Client: What is the target, and where does the binder sit?

Consultant: It is a bacterial Fido domain-containing protein. The site lies mainly on helices near its C-terminus, where nonpolar side chains are bordered by polar and charged ones. Every structure and outcome here is computed by a prediction model, not measured in a lab.

Client: The target sequence is: MADLITRYSRAFHWLQRYDDGQLEAPAGQPGGHLPSEAEAMSALGELKRVLIERGEATNLFASVRGTGLGAIFGNLDQSVFGEPAYPSVESKAAHLLYFVVKNHPFVDGNKRSGAFLFVDFLQRNEHLLNEAGEPIINEAGLTALTLLVAESDPKQKEVLIRLIMCMLGRG

The starting minibinder, with 69 residues and two helices, is: EEEEESEDFKEELKKFVKELQEYFKVMEKELKKKSESEEEYYEMKKRFKKLRKTFKRIVKRLAEELDEL

Round one swaps binder lysine 33 to histidine and threonine 54 to serine. What happens?

Consultant: Lys33 grazes the target's Tyr18 and Asp19, while Thr54 rests on its Leu148 and Glu151. Predicted binding is weaker. His33 has no stable partner and Ser54 only brushes Leu148. Threonine's methyl may matter, but neither swap is isolated.

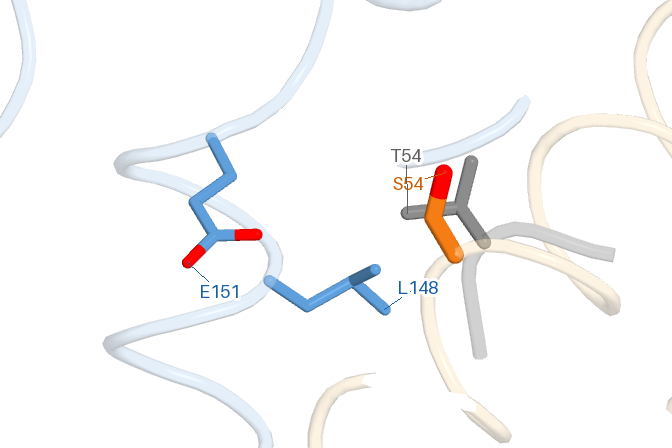
Threonine 54 to serine near Leu148 and Glu151, with the old side chain gray, the new one orange and target residues blue. Only one of the repeated predictions is pictured each time, with dashes for its possible hydrogen bonds; the description keeps to bonds found in a majority of the models.

Client: From the start again, what about leucine 31 and lysine 34 to arginine, phenylalanine 48 to valine and phenylalanine 55 to asparagine?

Consultant: Leu31 lacks a steady contact, Lys34 skims target Gly21 and Leu23, and the phenylalanines meet Val159 and Leu148, respectively. The modelled interface deteriorates sharply, leaving no reliable placement. Losing both rings plausibly removes nonpolar packing.

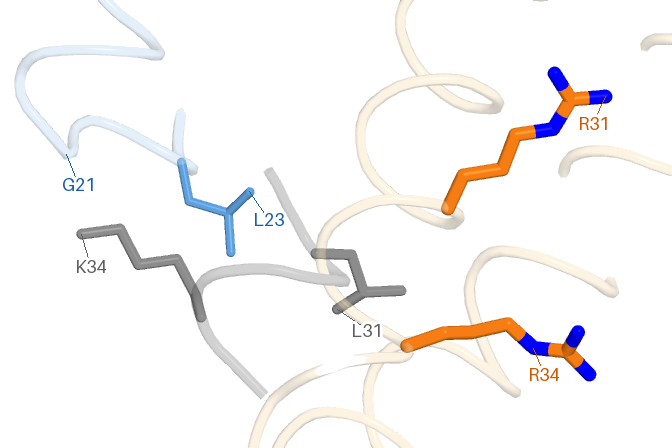
Leucine 31 and lysine 34 to arginine, overlaid on the earlier pose near target Gly21 and Leu23.

Client: And phenylalanine 9 to methionine, glutamate 12 to lysine, phenylalanine 16 to isoleucine and leucine 51 to phenylalanine?

Consultant: On the target, Phe9 touches Ala140 and Thr143, Glu12 meets Asn138, Phe16 covers Ile137, Gly141, Ala144 and Met167, and Leu51 sits among Leu148, Gln156, Val159 and Leu160. Predicted binding is far weaker. The pose becomes uncertain, so contacts cannot single out a cause.

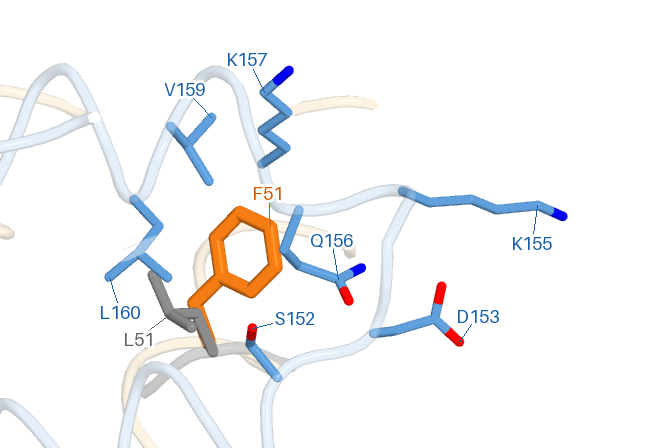
Leucine 51 to phenylalanine, overlaid on the earlier pose near target Gln156, Val159 and Leu160.

Client: Glutamate 12 to aspartate with leucine 13 to phenylalanine?

Consultant: Glu12 has a backbone hydrogen bond with target Asn138 and lies near Glu139; Leu13 touches Ala140. The pair is predicted to diminish binding, and the binder has no dependable position. Aspartate may preserve the repulsion with Glu139, or the ring may crowd Ala140.

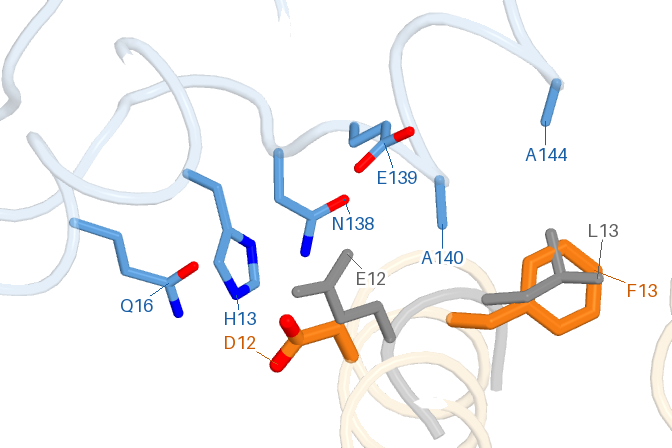
Glutamate 12 to aspartate and leucine 13 to phenylalanine near target Asn138, Glu139 and Ala140.

Client: Leucine 13 to glycine with arginine 47 to tryptophan?

Consultant: The originals lean on target Ala140 and Val159, respectively. The modelled interface deteriorates greatly, with no trustworthy arrangement. Glycine may loosen the helix, and tryptophan may be too bulky.

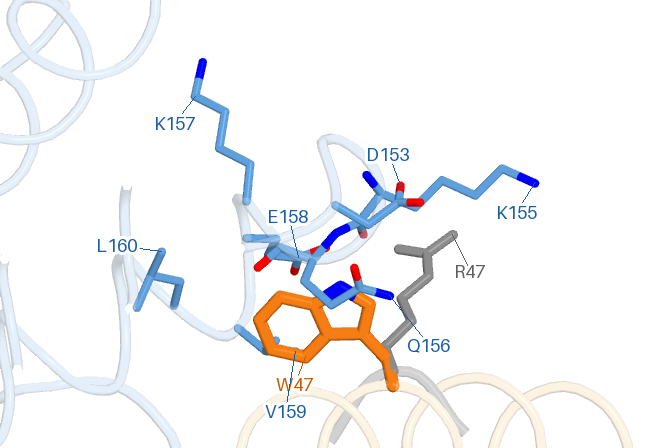
Arginine 47 to tryptophan, overlaid on the earlier pose near target Gln156 and Val159.

Client: What about glutamate 12 to glutamine alone?

Consultant: Glu12 lies against target Asn138, close to negatively charged Glu139. Predicted binding is stronger, and this becomes the working design. Gln12 keeps the Asn138 contacts and hydrogen-bonds to the backbone of Glu139 and Ala140. A neutral amide probably relieves repulsion while supplying a donor. Binder Arg61 also gains a salt bridge to target Glu151.

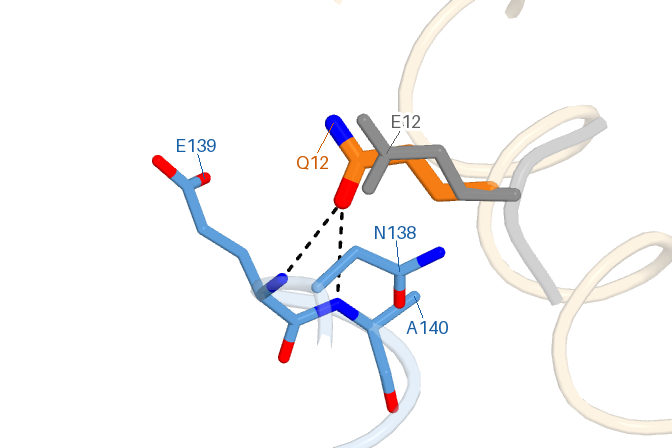
Glutamate 12 to glutamine beside target Asn138, Glu139 and Ala140.

Client: On that background, phenylalanine 9 to tyrosine, leucine 20 to methionine, valine 26 to glutamate and lysine 34 to aspartate?

Consultant: Phe9 contacts target Ala140 and Thr143, Leu20 meets Leu163, Val26 now touches Trp14, and Lys34 pairs with Glu24. The modelled interface improves, so all four carry forward. Tyr9 hydrogen-bonds to target Thr143 and the Glu139 backbone, Met20 keeps Leu163, Glu26 meets Cys166, and Asp34 grazes Arg162. The added hydroxyl may help, though the credit belongs to the group.

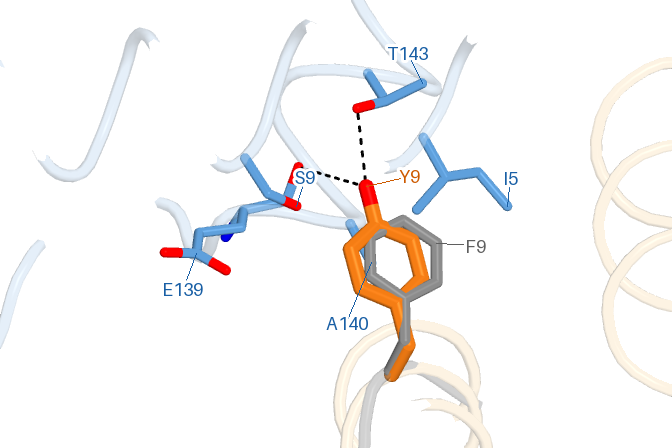
Phenylalanine 9 to tyrosine near target Glu139 and Thr143, with the old binder overlaid on the new pose.

Client: Next, arginine 47 to asparagine and lysine 50 to tyrosine?

Consultant: Arg47 bonds to the backbone of target Lys155, and Lys50 rests on Gln156. Predicted binding is about the same, so neither is kept. Asn47 retains the bond and touches Gln156 and Val159, perhaps offsetting Tyr50's faint contact with Gln156.

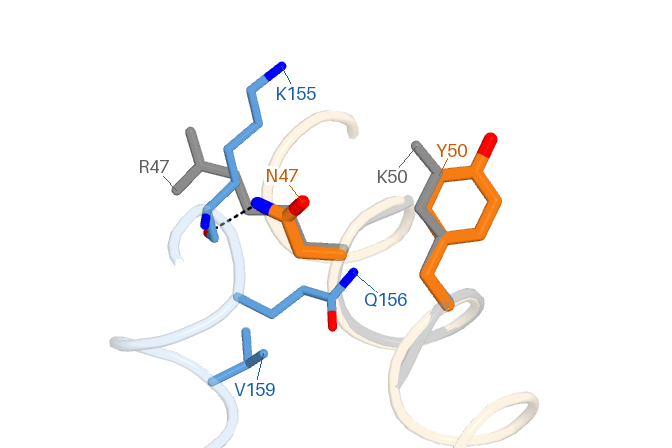
Arginine 47 to asparagine and lysine 50 to tyrosine near target Lys155, Gln156 and Val159.

Client: Threonine 54 to arginine and leucine 69 to methionine?

Consultant: Thr54 contacts target Leu148 and Glu151, while Leu69 just reaches Ala2. The modelled interface holds level, and the working design stands. Arg54 keeps both partners and bonds to Glu151's backbone, and Met69 settles against Ala2. The contacts don't explain why these additions bring no gain.

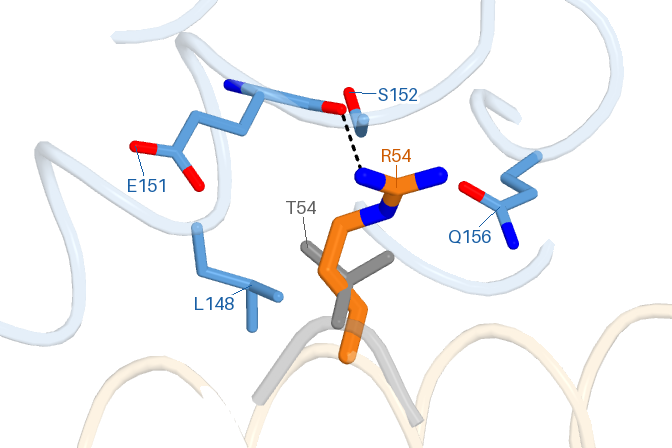
Threonine 54 to arginine near target Leu148 and Glu151.

Client: Round ten swaps tyrosine 9 to glutamine, leucine 31 to alanine, and phenylalanine 48 and leucine 66 to aspartate. How does it fare?

Consultant: Tyr9 bonds to target Glu139 and Thr143, Leu31 and Phe48 brush Val159, and Leu66 touches Ile5. These swaps are predicted to diminish binding greatly. Gln9 merely skims Ala140, Asp48 still brushes Val159, and Ala31 and Asp66 lack steady partners. Losing the ring and charging nonpolar positions could both contribute.

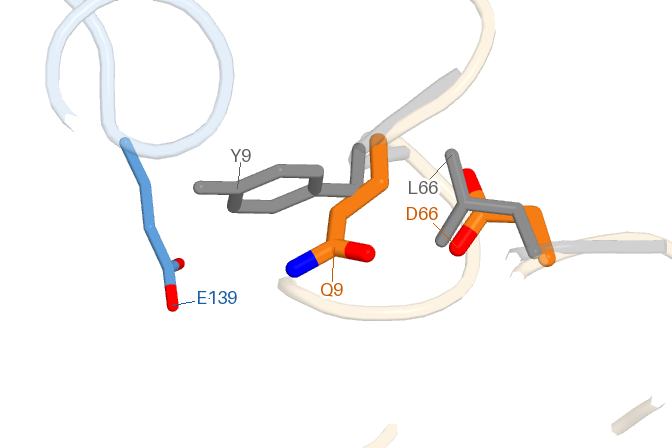
Tyrosine 9 to glutamine and leucine 66 to aspartate, with target Glu139 and the old binder overlaid on the new pose.

Client: Methionine 27 to leucine?

Consultant: Met27 lies against target Arg162 and Leu163. Predicted binding is essentially unchanged, and methionine stays. Leu27 keeps both contacts, suggesting either nonpolar chain serves.

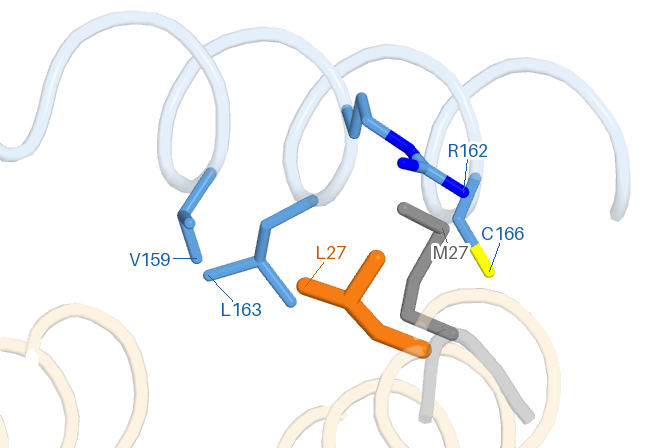
Methionine 27 to leucine near target Arg162 and Leu163.

Client: Leucine 13 to phenylalanine, phenylalanine 16 to histidine, and phenylalanine 48 and leucine 66 to lysine?

Consultant: Leu13 meets target Ala140, Phe16 covers Ile137, Gly141 and Ala144, Phe48 grazes Val159, and Leu66 touches Ile5. The modelled interface deteriorates severely. Phe13 and Lys48 keep their partners, but His16 holds only Ile137 and Lys66 disengages. Binder Tyr9 and Gln12 also lose hydrogen bonds. A polar ring may suit this patch poorly, though the other swaps could share the blame.

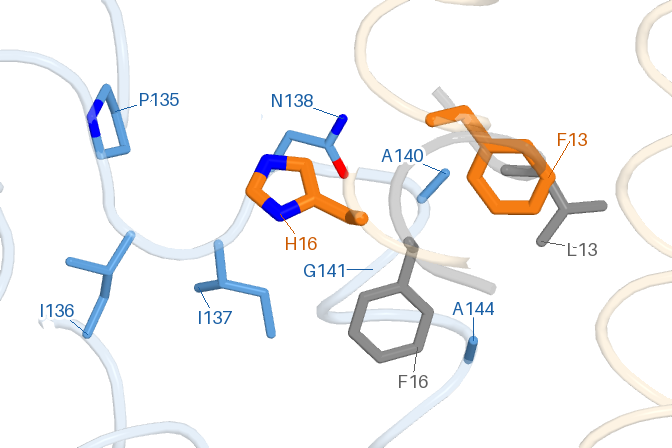
Phenylalanine 16 to histidine and leucine 13 to phenylalanine near target Ile137, Ala140, Gly141 and Ala144.

Client: And phenylalanine 16 to methionine by itself?

Consultant: Phe16 spans that same patch. Predicted binding is much weaker. Met16 reaches target Gly141 and Ala144 but loses Ile137. Being nonpolar seems insufficient: such small target residues probably leave a surface best covered by a broad, flat ring.

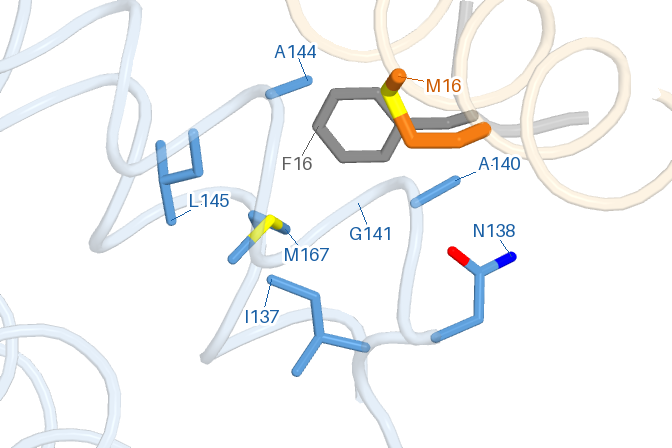
Phenylalanine 16 to methionine near target Ile137, Gly141 and Ala144.

Client: Leucines 51 and 62, both to tyrosine?

Consultant: Leu51 nestles among target Leu148, Val159 and Leu160; Leu62 meets Thr143 and Ala144. The modelled interface deteriorates steeply. Both tyrosines keep those partners, but binder Phe16, Tyr23 and Thr54 lose target Ile137, Arg170 and Leu148, respectively. The extra bulk may push neighboring contacts apart.

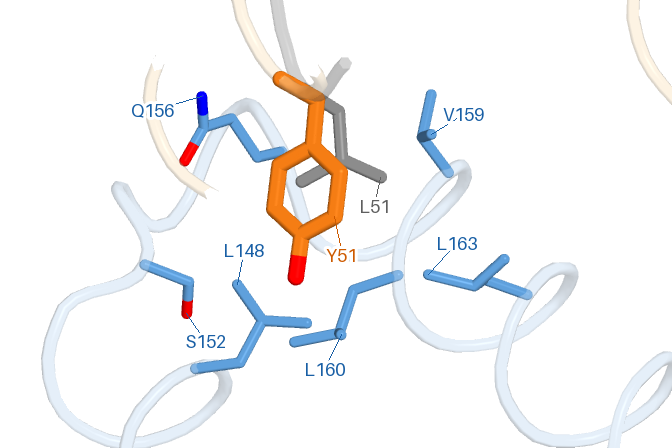
Leucine 51 to tyrosine near target Leu148, Val159 and Leu160.

Client: Lysine 50 to histidine and glutamate 65 to isoleucine?

Consultant: Lys50 touches target Gln156, and Glu65 touches Met1. Predicted binding is weaker. His50 hardly reaches Gln156 and Ile65 has no lasting contact, so longer, flexible chains may suit these edges.

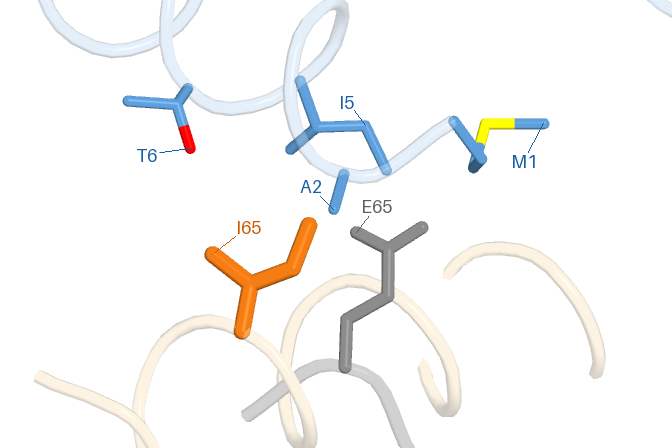
Glutamate 65 to isoleucine near target Met1, Ala2 and Ile5.

Client: Glutamate 26 to isoleucine and phenylalanine 48 to leucine?

Consultant: Glu26 rests on target Cys166, while Phe48 skims Val159. The pair is predicted to boost binding and joins the working design. Ile26 contacts both Cys166 and Arg170, and Leu48 still only skims Val159. Nonpolar packing at position 26 is a plausible reason, but neither swap is tested alone.

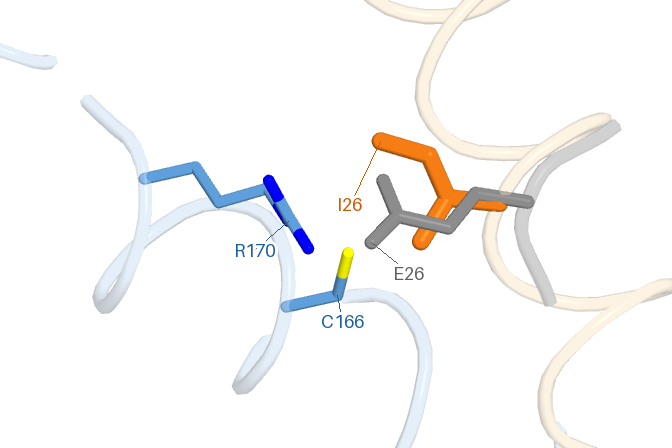
Glutamate 26 to isoleucine near target Cys166 and Arg170.

Client: Isoleucine 58 to valine?

Consultant: Ile58 contacts target Leu147, Leu148 and Glu151. Predicted binding stays about level, so isoleucine remains. Val58 touches Ala144 and Leu147, apparently a comparable fit.

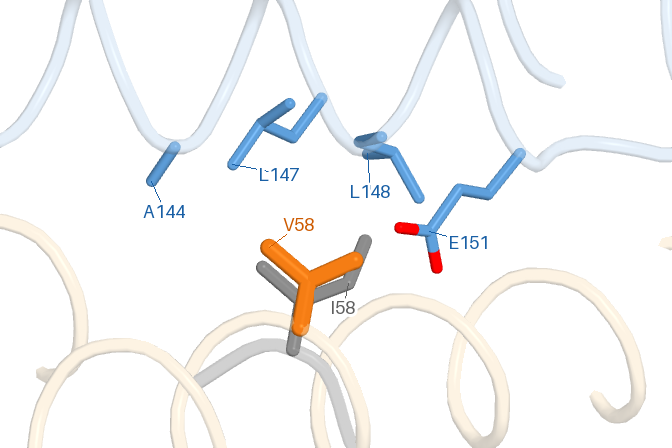
Isoleucine 58 to valine near target Ala144, Leu147, Leu148 and Glu151.

Client: Which design comes out best overall?

Consultant: The working design from round sixteen, carrying Tyr9, Gln12, Met20, Ile26, Asp34 and Leu48. Its interface is confidently modelled, and predicted binding is far stronger than at the start. Its sequence is: EEEEESEDYKEQLKKFVKEMQEYFKIMEKELKKDSESEEEYYEMKKRLKKLRKTFKRIVKRLAEELDEL

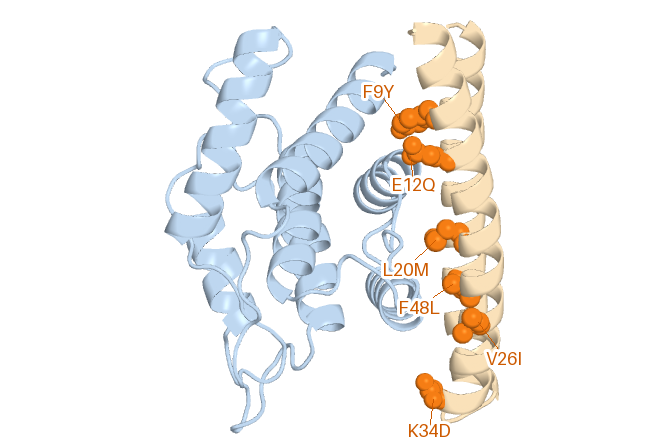
The final complex, with the target pale blue, the binder pale orange and side chains differing from the start as orange spheres.

Client: So what does this target want from a binder?

Consultant: On the binder's first helix, the predictions favor phenylalanine at 16, over target Ile137, Gly141 and Ala144, and a neutral amide at 12, beside Asn138 and Glu139. Single swaps support both. Grouped swaps point to tyrosine at 9, bonding to target Thr143, and isoleucine at 26, against Cys166 and Arg170. Nonpolar chains at 20, 24 and 27 cover target Leu163.

On the second helix, they favor leucines at 51 and 62, with Thr54, Phe55 and Ile58 around target Leu148. Position 58 tolerates valine, much as 27 tolerates leucine. They argue against an acid at 12 and against replacing the ring at 16. Less certainly, because those swaps come in groups, they disfavor glycine or phenylalanine at 13, tyrosines at 51 and 62, and charges at 48 and 66.